Scientist: The target is a putative nickel-responsive regulator.

Its sequence: MSDLARFGISIDDRLLKRFDELIAEKGYGNRSEAIRDLIRNALVEEQWARGEEETVGTVTLVYNHHTRDLADKLTEHQHSHHDAIVSALHVHLDAHNCLEVVVVRGPAREVKRLADELIGTKGVIHGKLVTTTTGAGLP

The starting minibinder: SKLTKKELLFIAKELQNVFDIIKDPEQKEKAKKKIYKILKQIKDNPEDDIQADKDAKRIKKYLDKQ

Colleague: The structures and binding effects are all predicted, not measured, so they may be mistaken.

Scientist: Binder L15, in helix 1, rests against target A88, L89 and V101. Would L15P be preferred over the starting design, our reference?

Colleague: No, the reference is predicted to bind better. The variant has no reliable placement on the target. Proline lacks leucine's reach and a backbone NH, so it probably disturbs both the hydrophobic contact and the helix.

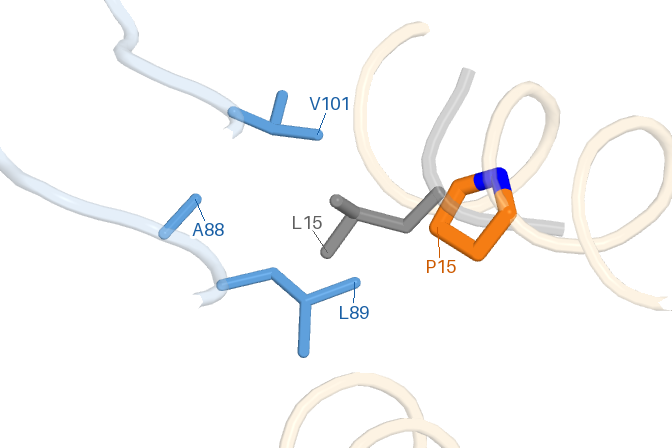
L15P overlaid on the earlier pose, with the old side chain gray, the new one orange and target A88, L89 and V101 blue. Only one of the repeated predictions is pictured each time, with dashes for its possible hydrogen bonds; the text goes by what most predictions agree on, which may be fewer bonds.

Scientist: On the same helix, E14 touches target T58 and V130. Is E14R something I'd regret ordering?

Colleague: No, predicted binding improves, making this the reference. Arginine keeps both contacts and adds a hydrogen bond to target T58, which may explain the gain. Meanwhile, binder E7 loses its salt bridge to target R105, and binder F10 its contact with T58.

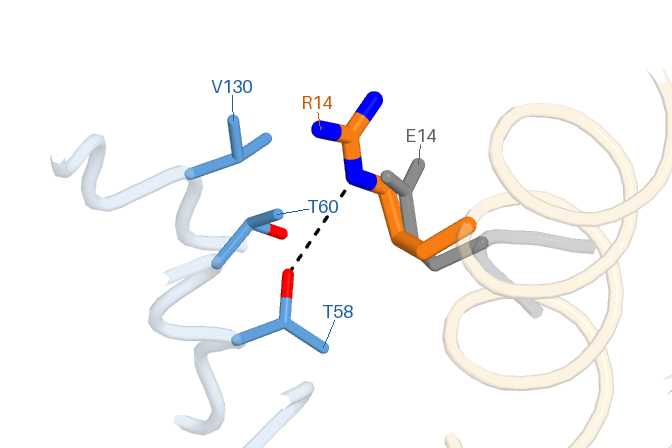
E14R beside target T58, T60 and V130.

Scientist: F10, also in helix 1, lies against target V56, G57, V130, T131 and T132. Would F10L hurt the binder's grip?

Colleague: Yes, it's expected to weaken binding. Leucine retains target G57, T131 and T132 but misses both valines, suggesting it can't span the patch as the ring does.

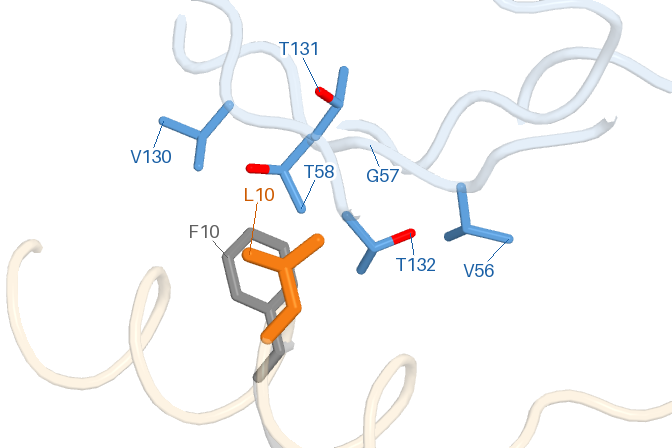
F10L with target V56, G57, V130, T131 and T132.

Scientist: Would F10I be preferred over the reference on that patch?

Colleague: No, the reference is predicted to bind far better. Isoleucine reaches only target T132, and binder R14 loses target V130 while gaining a hydrogen bond to T60. Hydrophobicity alone seems insufficient, and branching near the backbone may fit poorly.

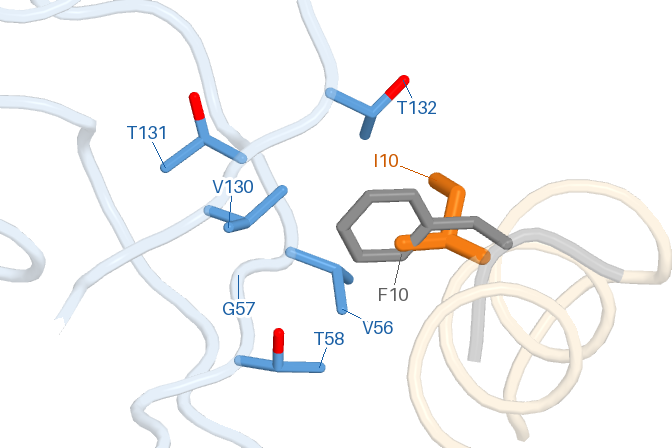
F10I near target V56, V130 and T132.

Scientist: Would I regret swapping that ring for lysine, F10K?

Colleague: Probably; computed binding gets much worse, and no dependable bound arrangement emerges. Burying a charge beside the target's valines is likely costly.

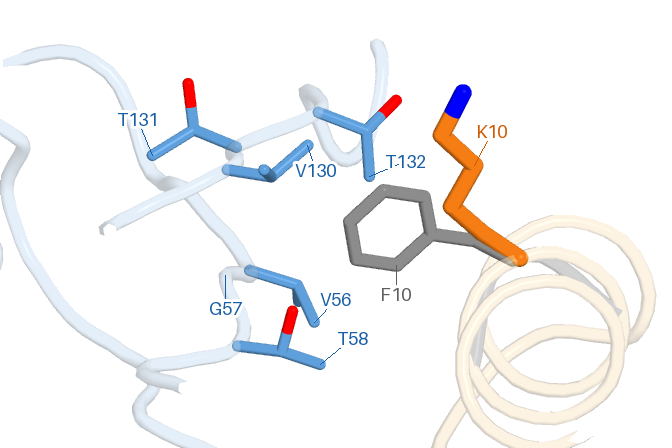
F10K superimposed on the earlier pose, by target V56, V130 and T132.

Scientist: Binder E7, a turn before F10, also touches target V56. Would E7V with F10M hurt the grip?

Colleague: Yes, the predicted loss is large. Binder V7 still meets target V56, while methionine keeps V56, G57 and T132 but loses V130 and T131. The missing ring is a plausible cause, though neither mutation is isolated.

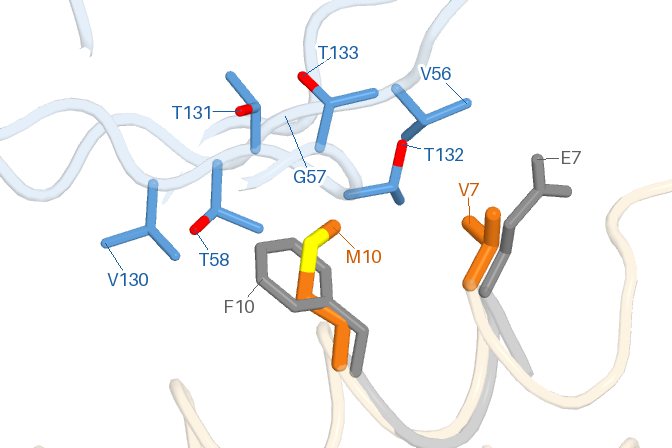
E7V and F10M with target V56, G57, V130 and T132.

Scientist: Binder V18 in helix 1 contacts target L89 and L99, and I22 in the following loop contacts target V91. Would a design with V18A and I22V be preferred?

Colleague: Yes, it's predicted to bind better and becomes the reference. Alanine keeps only target L99, valine just grazes target V91 and L93, and binder K30 gains contact with V91. Smaller side chains may let this end settle more comfortably, but I can't credit either alone.

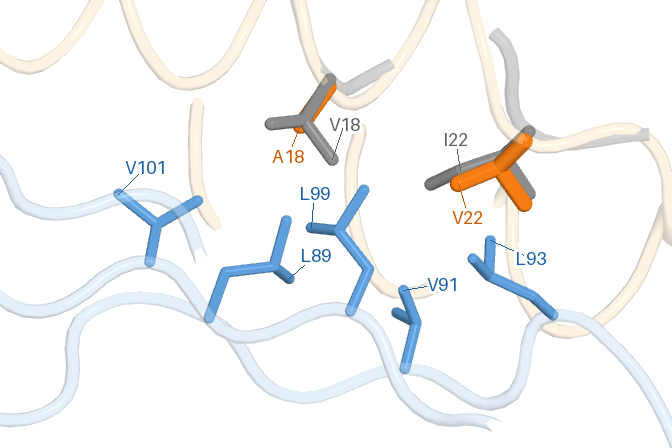
V18A and I22V near target L89, V91, L93 and L99, with the old binder overlaid on the new pose.

Scientist: Binder K34, in helix 2, leans on target L89. Is K34I an order I'd regret?

Colleague: Probably; modelled binding falls sharply, with no trustworthy pose. Isoleucine beside leucine sounds reasonable, but perhaps its branched shape fits less well than lysine's flexible chain, which can touch a surface while leaving its charge in water.

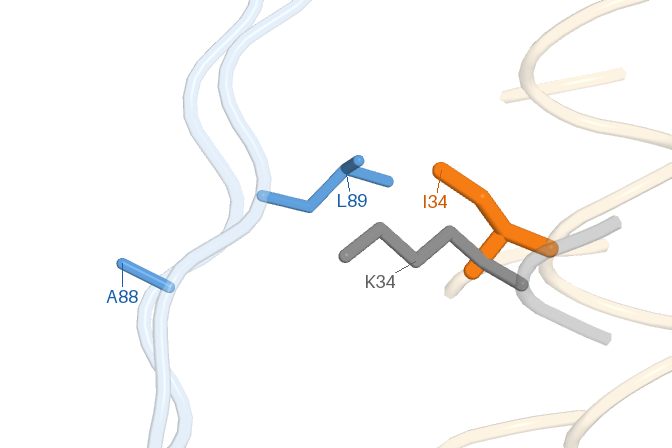
K34I beside target A88 and L89.

Scientist: Binder K6, in helix 1, touches target R40. Q27, in helix 2, touches target V91 and H92 and hydrogen-bonds to the H92 backbone. Would K6R with Q27M loosen the grip?

Colleague: Yes, weaker binding is predicted. Arginine finds no lasting partner, methionine keeps the packing without the hydrogen bond, and binder A18 loses target L99. The lost bond could matter, though either mutation might be responsible.

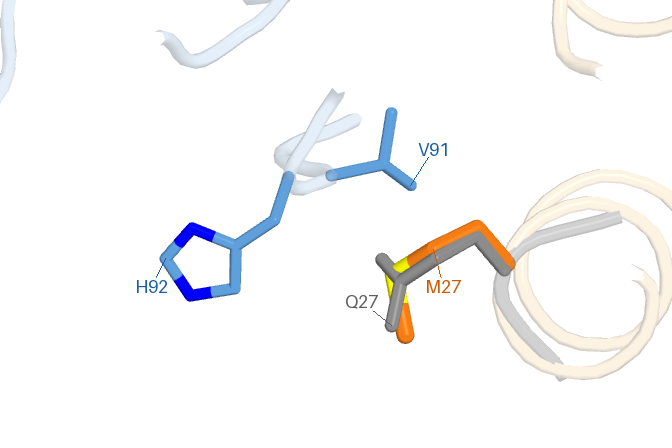
Q27M with target V91 and H92, the old binder superimposed on the new pose.

Scientist: In this reference, binder F10 covers target V56 through T58 and V130 through T132. Would F10T engage the target better?

Colleague: No, the prediction favors the reference. Threonine hydrogen-bonds to target T132, which binder E7 now touches too, but that apparently can't replace the ring's broad packing.

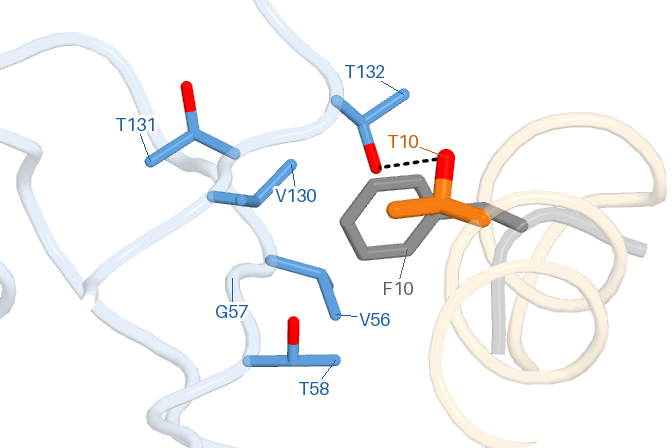
F10T among target V56, T58, V130 and T132.

Scientist: Would I regret F10I on that same patch, now that the binder carries A18 and V22?

Colleague: Probably; predicted binding is again far worse. Isoleucine touches only target V130 and T132, while binder K30 and K34 lose target V91 and L89, respectively. A poor fit here may shift helix 2 as well.

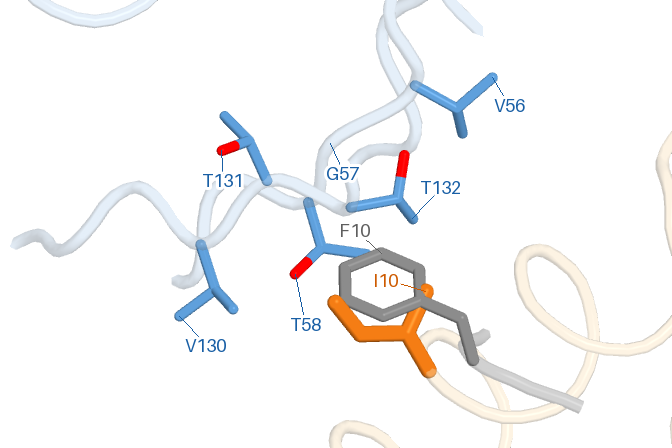
F10I with target G57, T58, V130 and T132.

Scientist: Would K6E with F10L hurt, changing the residues against target R40 and that patch?

Colleague: Yes, binding is expected to weaken. Glutamate only brushes target T132 and T133. Leucine covers the patch except V56, and binder K34 loses target L89. This agrees with the earlier F10L design, but leaves the contribution of K6E unknown.

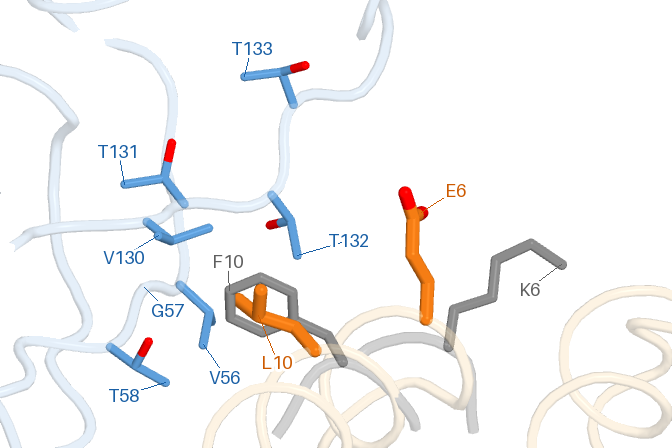
K6E and F10L near target V56, V130, T132 and T133.

Scientist: Over in helix 3, binder R58 meets target G27 and Y28. Would R58F be preferred over the reference?

Colleague: Yes, it's computed to bind better, so it becomes the reference. Phenylalanine makes no consistent target contact, so the contacts don't explain the gain.

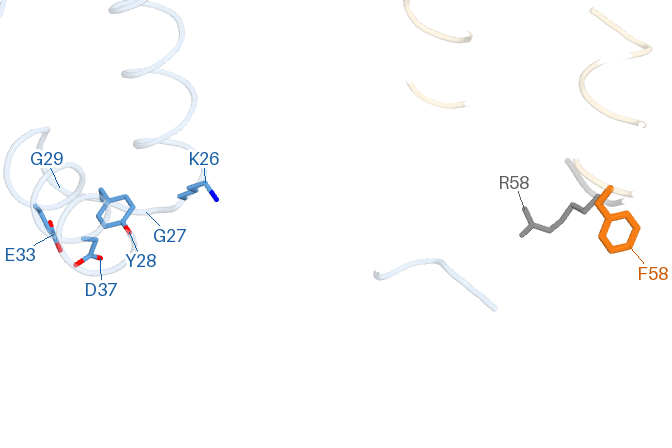
R58F with target G27, Y28, E33 and D37.

Scientist: Binder K34 still rests on target L89, and F58 has no steady partner. Would I regret ordering K34E with F58R?

Colleague: Probably; predicted binding gets worse. Glutamate still touches target L89, and the restored arginine makes no stable contact. Undoing the previous gain might account for this, so we can't conclude that K34E is harmful.

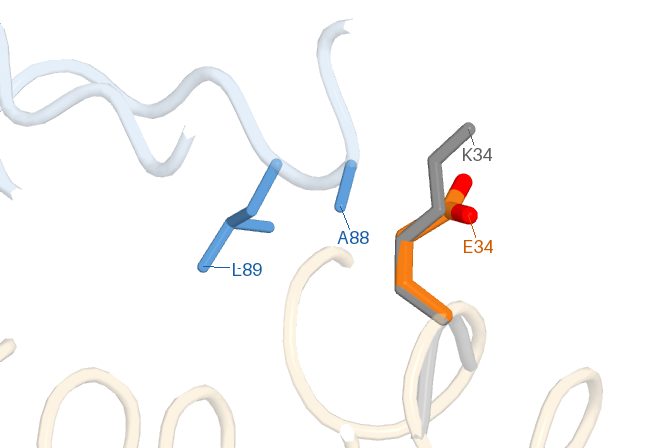
K34E by target A88 and L89, with the old binder placed on the new pose.

Scientist: Binder Q27 still contacts target V91 and H92, including that backbone hydrogen bond. Would Q27P hurt the grip?

Colleague: Yes, severely, according to the prediction. No convincing complex emerges. Proline can't donate that hydrogen bond and may also distort helix 2.

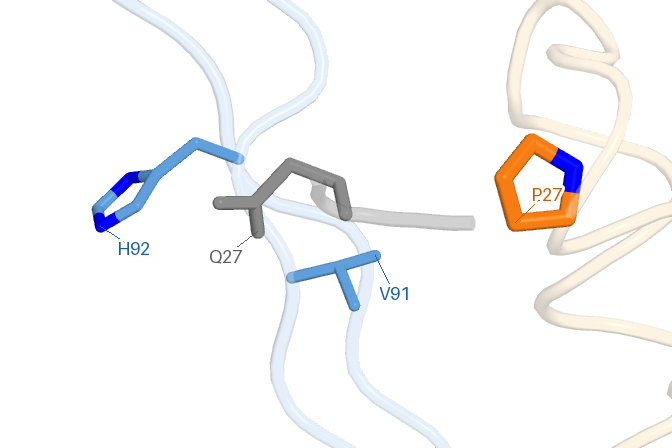
Q27P laid over the earlier pose, beside target V91 and H92.

Scientist: In helix 1, K13 has no regular target contact, while R14 hydrogen-bonds to target T58 and lies against T58 and V130. Would K13M with R14I be preferable?

Colleague: No, the reference is expected to bind far better, and the variant can't be placed reliably. Losing arginine's reach and hydrogen bond is my guess, though K13M could contribute.

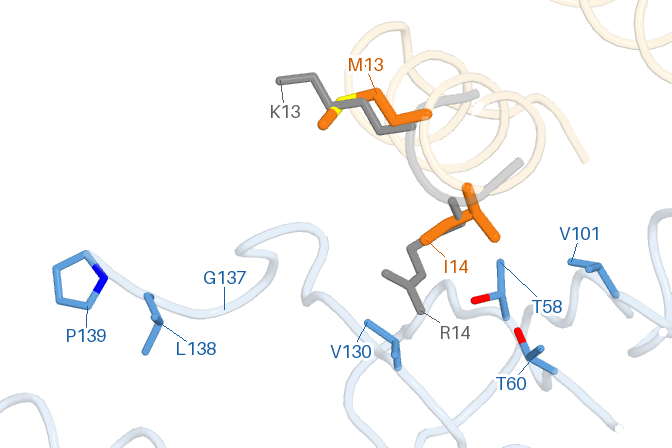
K13M and R14I with target T58, T60, V101 and V130.

Scientist: Binder E7 touches target V56, while Q51 in helix 3 has no persistent contact. Would I regret E7Y with Q51M?

Colleague: Probably; modelled binding is much worse. Tyrosine keeps target V56 and adds T132, and methionine finds no steady partner. However, binder A18 loses target L99, and binder K30 loses target V91. The bulky ring might tilt the binder, but the mutations aren't separated.

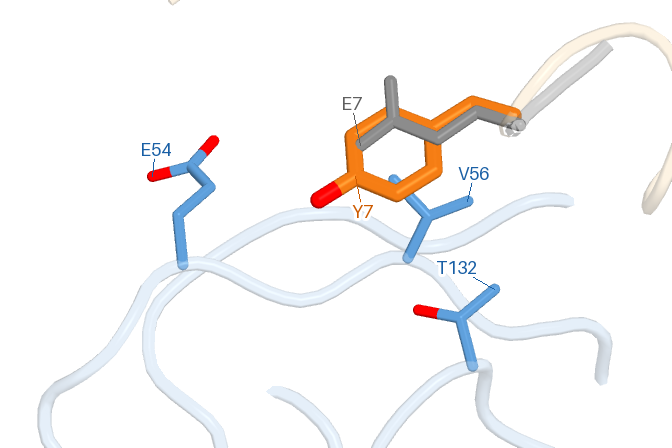
E7Y near target E54, V56 and T132.

Scientist: Binder F10 now sits against target G57, V130, T131 and T132. Would F10H weaken the hold?

Colleague: Yes, predicted binding drops. Histidine contacts target T58, V130, T131 and T132, with hydrogen bonds to T58 and the V130 backbone. Those bonds may not repay the cost of taking a polar ring out of water.

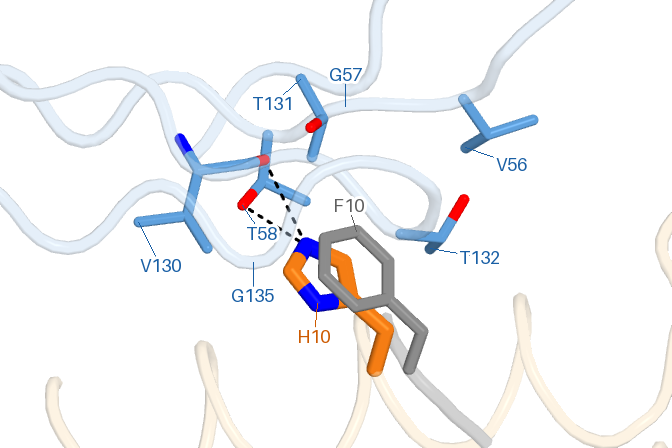
F10H among target T58, V130, T131 and T132.

Scientist: L3, in the binder's opening loop, lies along target R105. Would L3E be preferred?

Colleague: No, the reference is predicted to bind much better. Glutamate keeps the contact and adds a salt bridge to target R105, while binder K34 loses target L89. An exposed salt bridge may be worth less than leucine's nonpolar packing, though the contacts hardly explain so large a loss.

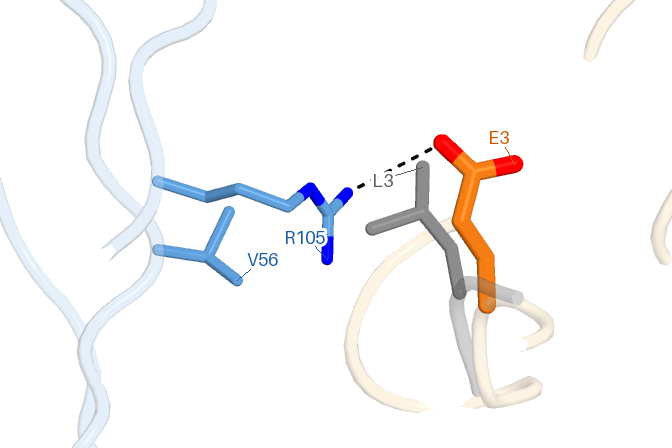
L3E beside target V56 and R105.

Scientist: Which design is best overall?

Colleague: The one carrying E14R, V18A, I22V and R58F. It's predicted to bind far better than the start, with a confidently modelled interface.

Its sequence: SKLTKKELLFIAKRLQNAFDIVKDPEQKEKAKKKIYKILKQIKDNPEDDIQADKDAKFIKKYLDKQ

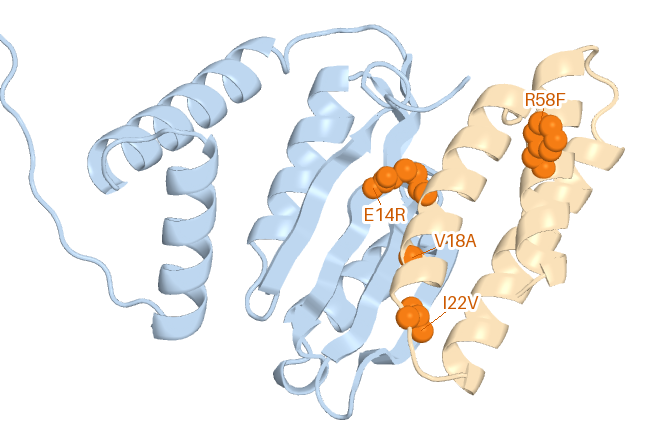
The final complex, with the target pale blue, the binder pale orange and side chains that differ from the start as orange spheres.

Scientist: So what does this target want from a binder?

Colleague: The predictions favor nonpolar packing across the target's strands, supported by well-placed hydrogen bonds. In helix 1, that means phenylalanine at 10 against target G57 and V130 through T132, arginine at 14 bonding to target T58, and leucine at 15 over target A88, L89 and V101. Leucine at binder position 3 suits target R105.

In helix 2, they favor glutamine at 27, which reaches the target's H92 backbone, and lysine over isoleucine at 34, beside target L89. The binder's smaller A18 and V22 are favored as a pair, and its F58 for reasons that remain unclear.

They argue against prolines in the contacting helices and against every replacement tried at position 10, whether aliphatic, polar or charged. They also caution against giving up a hydrophobic side chain just to gain a polar interaction: F10T, F10H and L3E all make that trade, and all are predicted to bind worse.